Researcher: The target is a DUF2147 domain-containing protein from Bacteroidales.

Target sequence: MAFTALDAQNKADDIVGKWLAEQDGVSSHAEITRSSDGTYMCQLLWVEDSMTPEGEKVLDVKNPDRSLRSVPIDEVVLFSGLRFNEKKNCWDGTKIYDPTRGIRANVSCTLIDGGKTLRLRGSVLGIGETVEWTRME

Starting minibinder: QISFFFFLKLNPKQHFEIYLFLLRLANGEEVEIDEEEMDEEELEEIELIKNAKNPYEAMKKSKAYKEYVLQ

Structure prediction before any mutation:
Amino acid sequence: MAFTALDAQNKADDIVGKWLAEQDGVSSHAEITRSSDGTYMCQLLWVEDSMTPEGEKVLDVKNPDRSLRSVPIDEVVLFSGLRFNEKKNCWDGTKIYDPTRGIRANVSCTLIDGGKTLRLRGSVLGIGETVEWTRME
Amino acid sequence: QISFFFFLKLNPKQHFEIYLFLLRLANGEEVEIDEEEMDEEELEEIELIKNAKNPYEAMKKSKAYKEYVLQ
Repeated sequence: MAFTALDAQNKADDIVGKWLAEQDGVSSHAEITRSSDGTYMCQLLWVEDSMTPEGEKVLDVKNPDRSLRSVPIDEVVLFSGLRFNEKKNCWDGTKIYDPTRGIRANVSCTLIDGGKTLRLRGSVLGIGETVEWTRME
Repeated sequence: QISFFFFLKLNPKQHFEIYLFLLRLANGEEVEIDEEEMDEEELEEIELIKNAKNPYEAMKKSKAYKEYVLQ
């Protein structure tokens, strides 16, 4: 008999939406959308206090790609090519970019709290941290 | 130095843990391999370091060392 455990199984598009990320007293808004190839990408839409003291936008100055260092921090693509893994009931298979450090790490995502909270695990060689984003809309 | 965006917050302890993992690997010590959390590139680098004629040289040339230990 199929059971209520199947009600916890996500669909690939469940990750789509706008998410509030709060870290160390700073908020940002990130949007996850479905790309034409069936993978998911995440772009920052807004970052709290993303202006320098001189009134200029903070730029992605740590980006390993020198041609991208003039991109405003609130326009950075955090990841692309994230794939739904139905068997594991998670999204993984790509790296997430951290513009404050100019690094990339493996990312794996799960949904909890009935889809209202996105749990993101970022790691390098299995070492890392988990953060939670909350659904905005 | 303000960190406003931390889903990859590798604090000084985590940077040291990455360094220690790589050093133990290069020294021929047993390390934990989490195949579910490590991607193919990381697993390949681990093998290259383990099997190199000079594992410490291989470690220093690895992407993980350059990106997460040196900087």

Modeller: Every structure and binding change here is computed from predicted interfaces rather than measured.

Researcher: What happens to predicted binding with Leu10→Glu + Glu37→Ala + Ile46→Ser? Leu10's backbone hydrogen-bonds to target Arg101, Glu37 salt-bridges target Arg121, and Ile46 touches target Leu125.

Modeller: Predicted binding goes down. Glu10 has no stable partner, while Ala37 and Ser46 only graze the target. Losing both charge pairing and hydrophobic contact probably hurts.

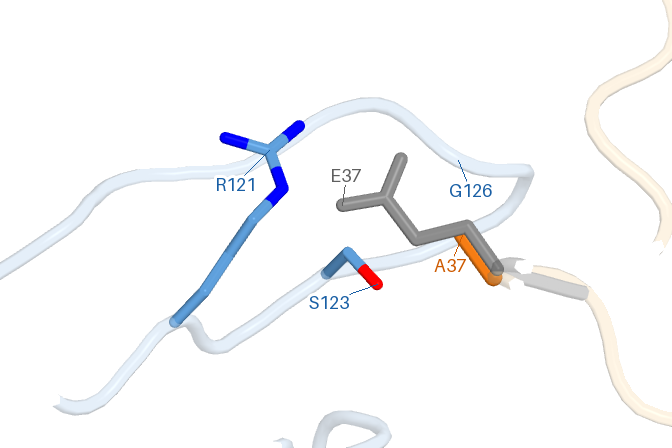
Glu37→Ala near target Arg121, with the old side chain gray, the new orange and target residues blue. Only one of the repeated predictions is pictured each time, with dashes for its possible hydrogen bonds; only those that persist from model to model count as bonds in the text.

Researcher: Is Lys9→Trp + Phe21→Gly + Glu36→Ile expected to attach better? Lys9 salt-bridges target Asp24, Phe21 covers target Leu125, and Glu36 grazes target Lys88.

Modeller: No, it is predicted to attach far less well. Trp9 meets target Glu129 instead, and the other two lose contact. Glycine removes a hydrophobic ring and may destabilize the helix.

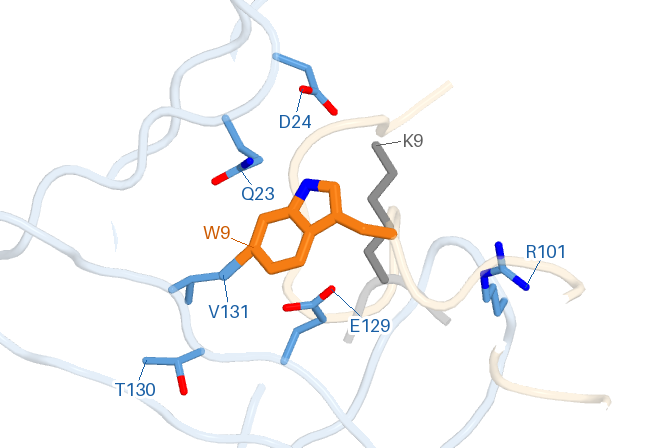
Lys9→Trp near target Asp24 and Glu129.

Researcher: Which is predicted to bind more tightly, the template or Ile18→Trp + Phe21→Leu + Glu37→Gln? The original residues contact target Val124 and Ile127, Leu125, and Arg121, respectively.

Modeller: The template, by a wide predicted margin. The design cannot be placed reliably, so its contacts are unknown. Tryptophan may crowd the interface, and glutamine cannot form a salt bridge.

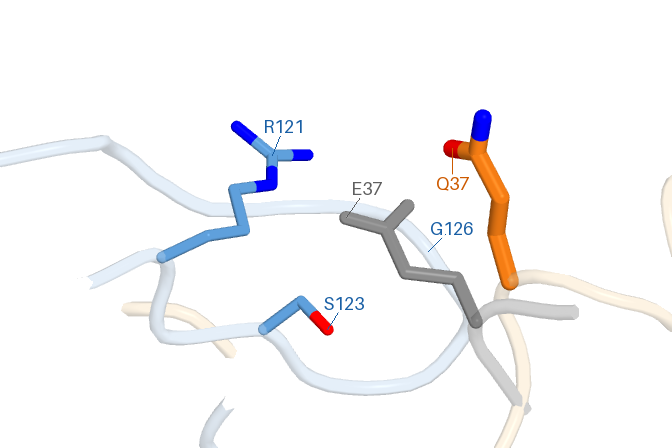
Glu37→Gln, overlaid on the template's pose, near target Arg121.

Researcher: What does Phe6→Met + Phe7→Leu + Asp39→Glu do? Phe6 touches target Asp24, Phe7 sits among target Leu78, Ile96, Val131 and Trp133, and Asp39 salt-bridges target Lys95.

Modeller: Binding is expected to fall. Met6 meets target Gln23 and Thr100, Leu7 loses target Val131, and Glu39 loses the bridge. Glutamate keeps the charge but may be too long.

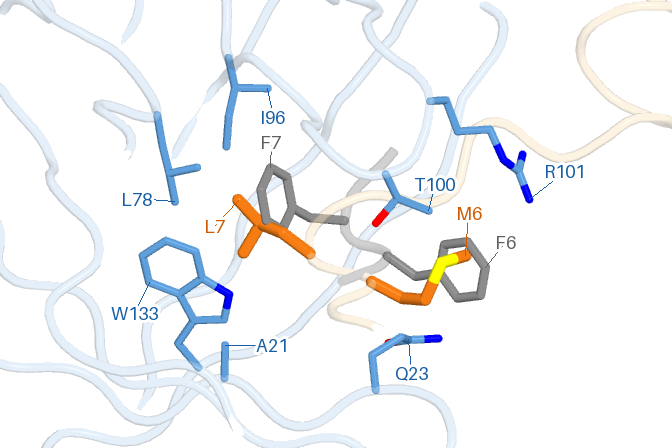
Phe7→Leu and Phe6→Met near target Leu78, Thr100 and Trp133.

Researcher: Is Leu8→Phe + Ile18→Thr + Asp39→Glu predicted to attach better? Leu8's target neighbours include Ile96, Asp98 and Ala105. Ile18 touches target Val124 and Ile127, and Asp39 pairs with target Lys95.

Modeller: No, modelled binding is far weaker. Phe8 shifts toward target Arg121 and Val131, Thr18 makes only glancing contact, and the bridge disappears again. Small, polar threonine probably suits its hydrophobic neighbours poorly.

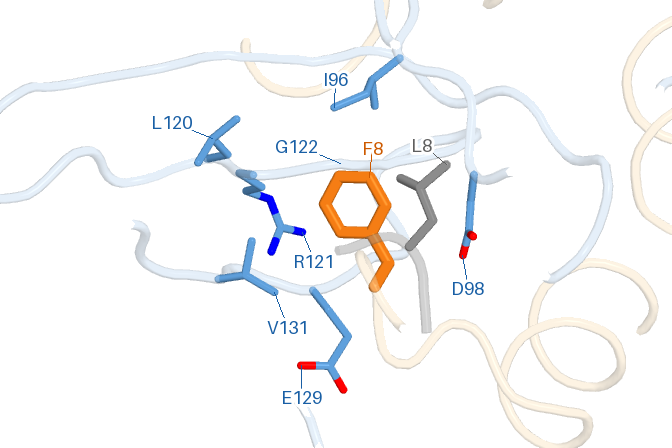
Leu8→Phe near target Ile96, Gly122 and Val131.

Researcher: Which has the stronger computed binding, the template or Leu10→Asn + Ile18→Thr + Glu42→Gln? Leu10 bonds to target Arg101, Ile18 covers target Val124, and Glu42 hydrogen-bonds to target Asn106 and Leu125.

Modeller: Predictions strongly favor the template. Asn10 loses its backbone bond, Thr18 hardly reaches the target, and Gln42 keeps target Leu125 but loses Asn106. These losses plausibly add up.

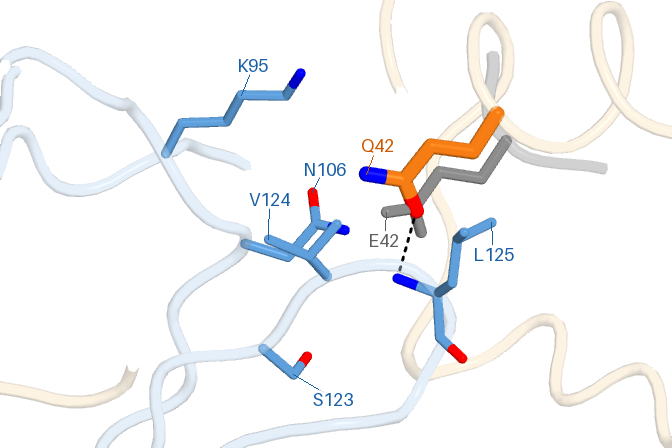
Glu42→Gln near target Asn106 and Leu125.

Researcher: What happens with Glu17→Ile + Glu41→Leu? Glu17 rests against target Ile127, and Glu41 brushes target Lys95.

Modeller: Computed binding drops. Ile17 keeps its contact, Leu41 has no lasting one, and binder Lys9 loses its salt bridge. The contacts offer no clear cause.

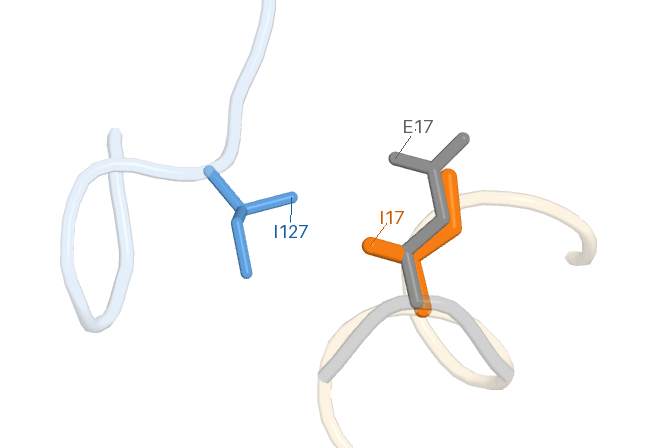
Glu17→Ile beside target Ile127.

Researcher: Is Glu36→Ala + Glu37→Asp + Glu67→His expected to attach better? Glu37 bonds to target Arg121 and Asn106, while the others skim target Lys88 and Ile103.

Modeller: No, predicted attachment is much poorer. Ala36 loses contact and His67 remains marginal. Asp37 keeps the salt bridge and bonds to target Ser123, but backbone bonds to target Asn106 and Arg101 vanish, which may contribute.

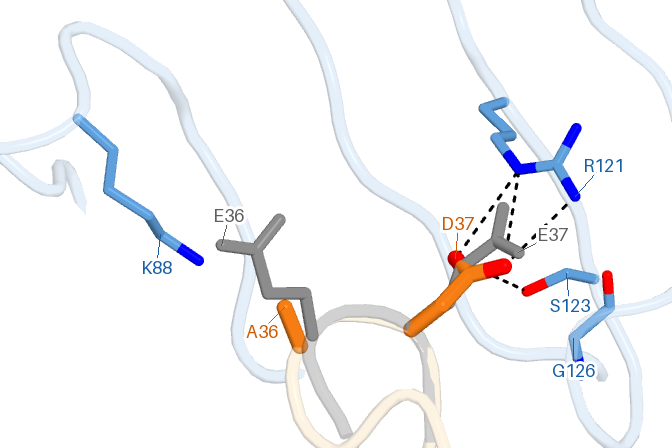
Glu37→Asp and Glu36→Ala near target Lys88, Arg121 and Ser123.

Researcher: Which is expected to bind more tightly, the template or Gln14→Leu + Lys60→Met? Gln14 touches target Ile127 and hydrogen-bonds to the backbone of target Gly128. Lys60 has no stable contact.

Modeller: The design is predicted tighter and becomes the template. Leu14 keeps target Ile127 without the hydrogen bond, binder Phe21 joins it there, and Met60 stays uninvolved. Hydrophobic coverage may outweigh looser contacts at binder positions 7 to 9, though neither substitution is tested alone.

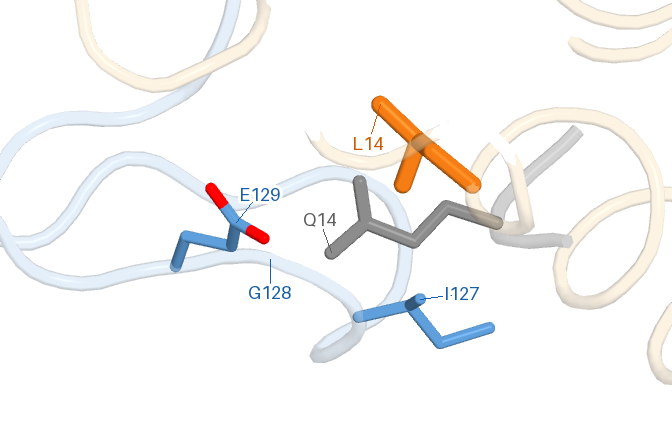
Gln14→Leu near target Ile127 and Gly128.

Researcher: What does Phe7→Asp + Leu22→Phe + Asp39→Glu do? Phe7 now only grazes target Ile96 and Val131, Leu22 touches target Leu125, and Asp39 pairs with target Lys95.

Modeller: Predicted binding falls sharply. The binder shifts, Asp7 finds no partner, Phe22 keeps its contact, and Glu39 loses the bridge. A charge probably fits poorly near that hydrophobic patch at position 7.

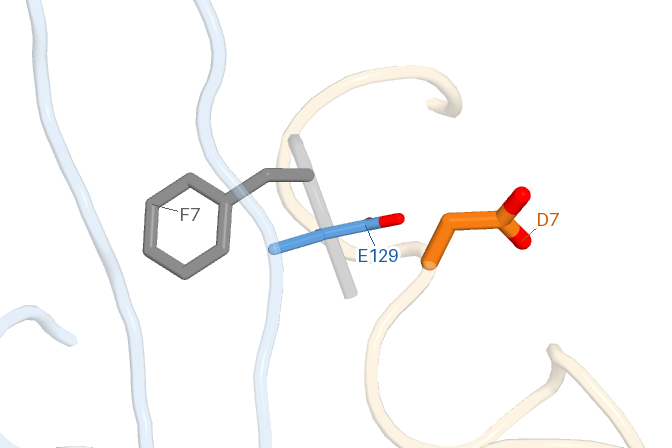
Phe7→Asp near target Glu129, with the template overlaid on the new pose.

Researcher: Is Leu22→Asp + Asp39→Glu predicted to attach better? The original residues contact target Leu125 and Lys95, respectively.

Modeller: No, it is expected to attach far less well. No dependable pose emerges. Placing a charge against leucine is probably costly, and Glu39 may add to the damage.

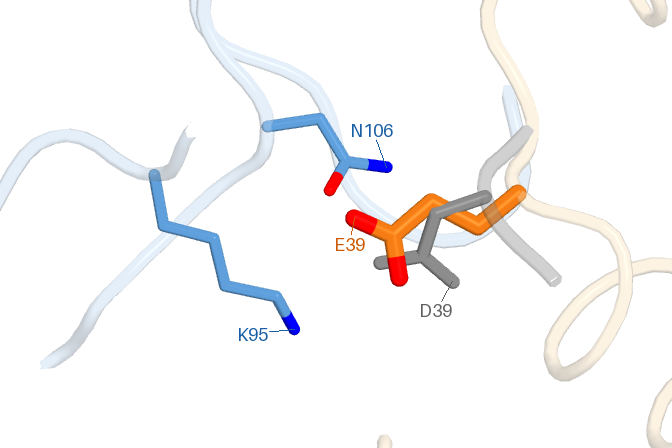
Asp39→Glu near target Lys95 and Asn106.

Researcher: Which has the stronger modelled binding, the template or Ile2→Ser + Phe6→Leu? Ile2 has no stable partner, and Phe6 now lies against target Leu44, Asp98 and Pro99.

Modeller: Neither; predictions look equivalent, so the template stays. Ser2 brushes target Asp49, and Leu6 meets target Ile96 and Asp98, perhaps trading comparable contacts.

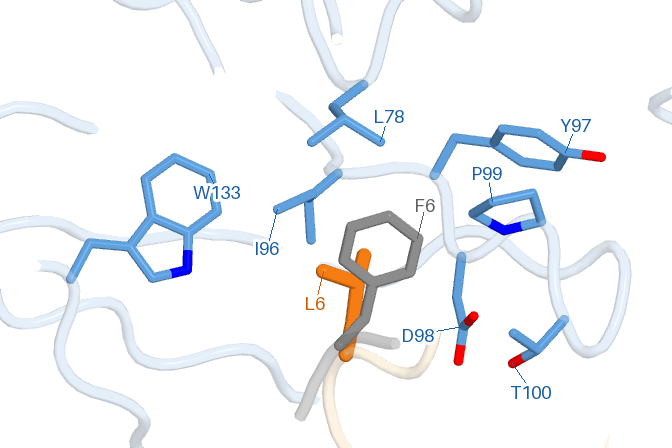
Phe6→Leu near target Ile96, Asp98 and Pro99.

Researcher: What happens with Phe6→Pro + Phe7→Ala + Leu8→Phe? Phe6 sits by target Pro99, while Phe7 and Leu8 only skim the surface around target Ile96 and Gly122.

Modeller: Predicted binding rises, making this the template. Pro6 contacts target Pro99 and Thr100, Ala7's backbone bonds to target Ser28 and Trp133, and Phe8 nestles among target Ile96, Asp98, Gly122 and Val131. The smaller residues may let the loop settle closer while the ring anchors it.

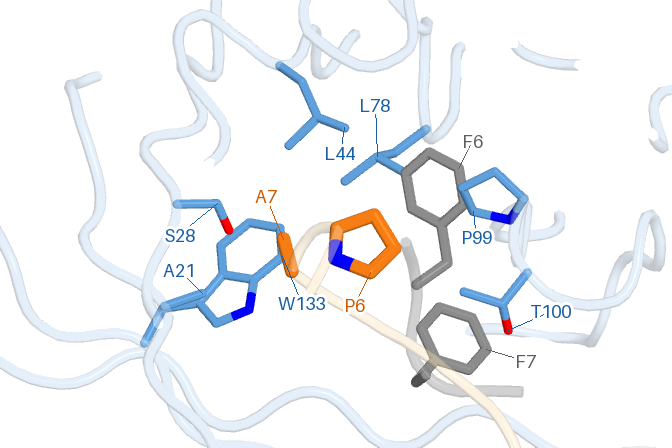
Phe7→Ala and Phe6→Pro near target Ser28, Pro99 and Trp133, with the earlier binder overlaid on the new pose.

Researcher: Is Phe8→Glu + Glu67→Leu expected to attach better? Phe8 occupies that site by target Ile96, and Glu67 grazes target Ile103.

Modeller: No, modelled attachment is far weaker. The pose changes, Glu8 merely brushes target Arg101, and Leu67 loses contact. The largely hydrophobic site probably rejects a carboxylate.

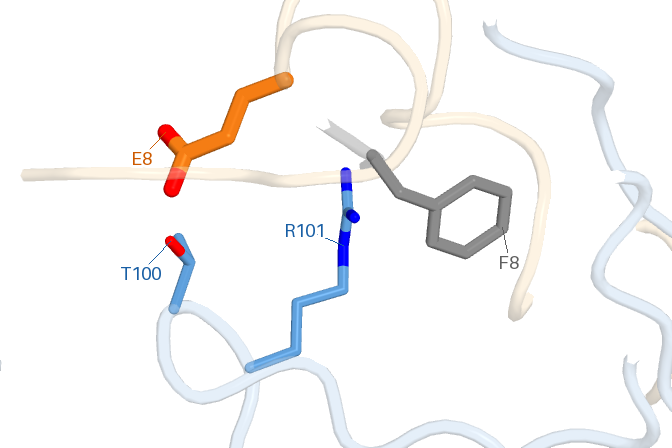
Phe8→Glu near target Thr100 and Arg101, with the template overlaid on the new pose.

Researcher: Which is predicted to bind more tightly, the template or Asn11→Phe + Met38→Val + Tyr68→Phe? Asn11 contacts target Arg101 and Glu129, Met38 touches target Leu125, and Tyr68 hydrogen-bonds to the backbone of target Arg104.

Modeller: The template, by prediction. Val38 keeps its contact, but Phe68 lacks the hydroxyl for that bond. The pose shifts as Phe11 takes the site by target Ile96 and Gly122, apparently displacing binder Phe8.

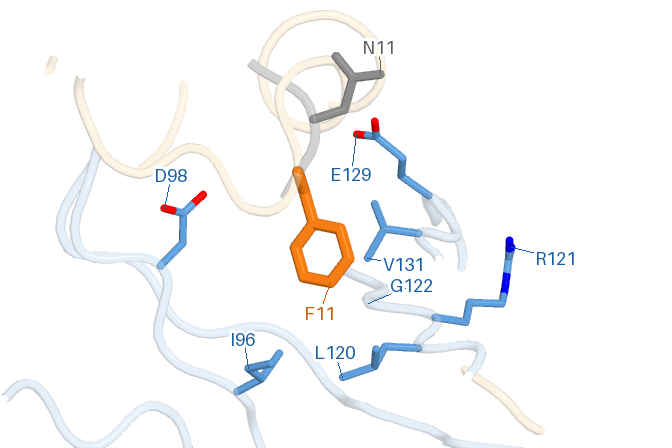
Asn11→Phe near target Ile96 and Glu129, with the template overlaid on the new pose.

Researcher: What does Ser3→His + Asn11→Ser + His15→Leu do? Ser3 grazes target Val26 and Asp49, Asn11's backbone bonds to target Arg101, and His15 brushes that arginine.

Modeller: Computed binding goes up, and this becomes the template. His3 bonds to the backbone of target Asp24, Ser11 bonds to target Glu129 through backbone and side chain, and Leu15 lies against target Arg101. Any of these could contribute.

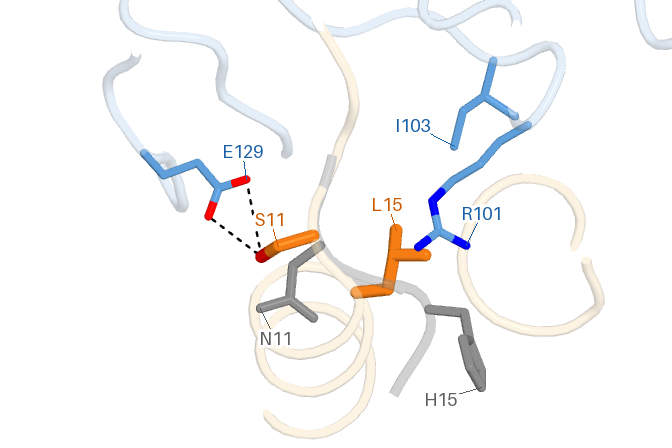
Asn11→Ser and His15→Leu near target Arg101 and Glu129.

Researcher: Is Ile2→Met + Phe8→Leu + Ile46→Thr expected to attach better? Ile2 now touches target Thr52, Pro53 and Val58; Phe8, target Ile96, Asp98 and Gly122; and Ile46, target Leu125.

Modeller: No, it is predicted to attach less well. Met2 loses target Pro53, Leu8 meets target Ile96 and Val131, and Thr46 scarcely reaches its partner. Poorer hydrophobic filling is a likely reason.

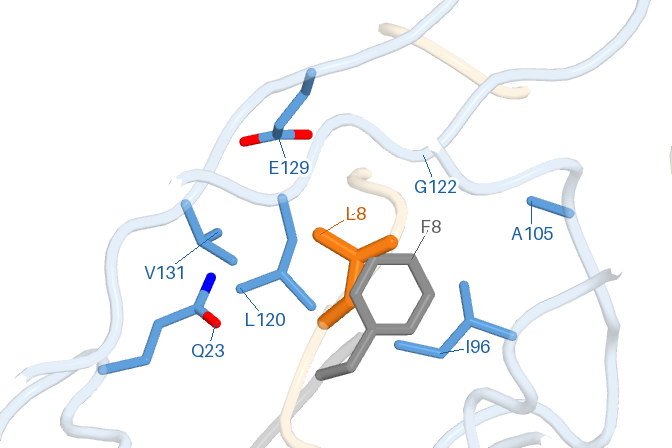
Phe8→Leu near target Ile96, Gly122 and Val131.

Researcher: Which has the stronger computed binding, the template or His3→Asn + Ala7→Asn + Glu17→Arg? His3 bonds to target Asp24, Ala7 to target Ser28 and Trp133, and Glu17 skims target Ile127.

Modeller: Predictions favor the template. Arg17 rests on target Ile127, but Asn3 disengages and Asn7 trades its backbone bonds for contact with target Leu78. The loop probably seats less well.

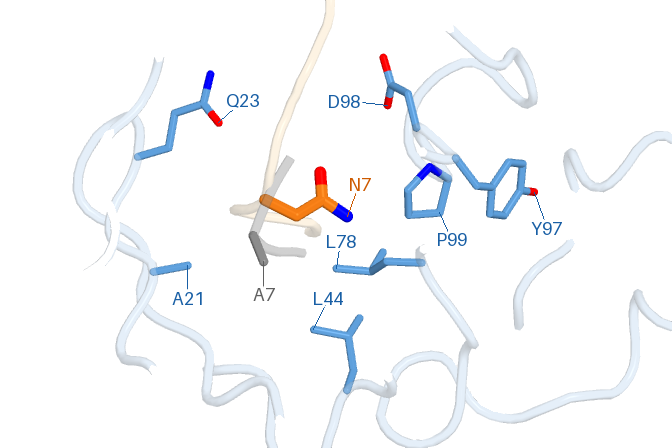
Ala7→Asn near target Leu44 and Leu78.

Researcher: Which design is best overall?

Modeller: The one carrying Ser3→His + Phe6→Pro + Phe7→Ala + Leu8→Phe + Asn11→Ser + Gln14→Leu + His15→Leu + Lys60→Met. It is predicted to bind far better than the start, with a confidently modelled interface.

Final sequence: QIHFFPAFKLSPKLLFEIYLFLLRLANGEEVEIDEEEMDEEELEEIELIKNAKNPYEAMMKSKAYKEYVLQ

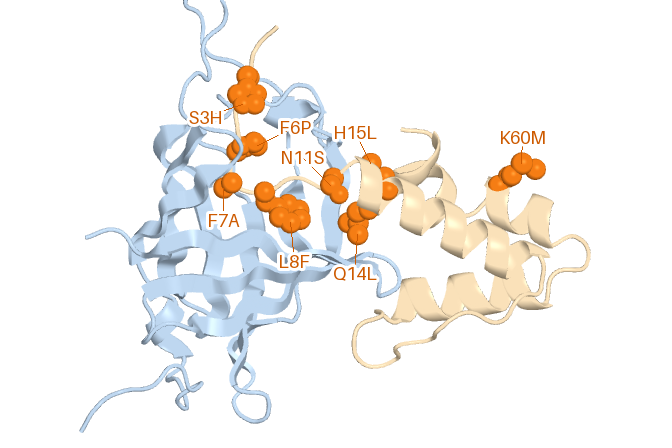
The final complex, with the target pale blue, the binder pale orange and substituted side chains as orange spheres.

Researcher: What does this target want from a binder?

Modeller: Substitutions come in groups, so individual preferences are inferred. In the binder's opening loop, predictions favor compact Pro6 and Ala7, backbone bonds to target Ser28 and Trp133, and aromatic Phe8 against target Ile96, with His3 and Ser11 supplying hydrogen bonds.

They also favor hydrophobic side chains at binder positions 14, 18, 21, 22, 38 and 46, around target Val124, Leu125 and Ile127. The favored polar pairs, binder first, are Glu37 with Arg121, Asp39 with Lys95, Glu42 with Asn106, and Tyr68 with the Arg104 backbone.

Designs fare worse in prediction when they put acids at binder positions 7, 8 or 22, shrink the hydrophobic residues at 18, 21 or 46, add a competing ring at 11, or change the length of the acids at 37 and 39.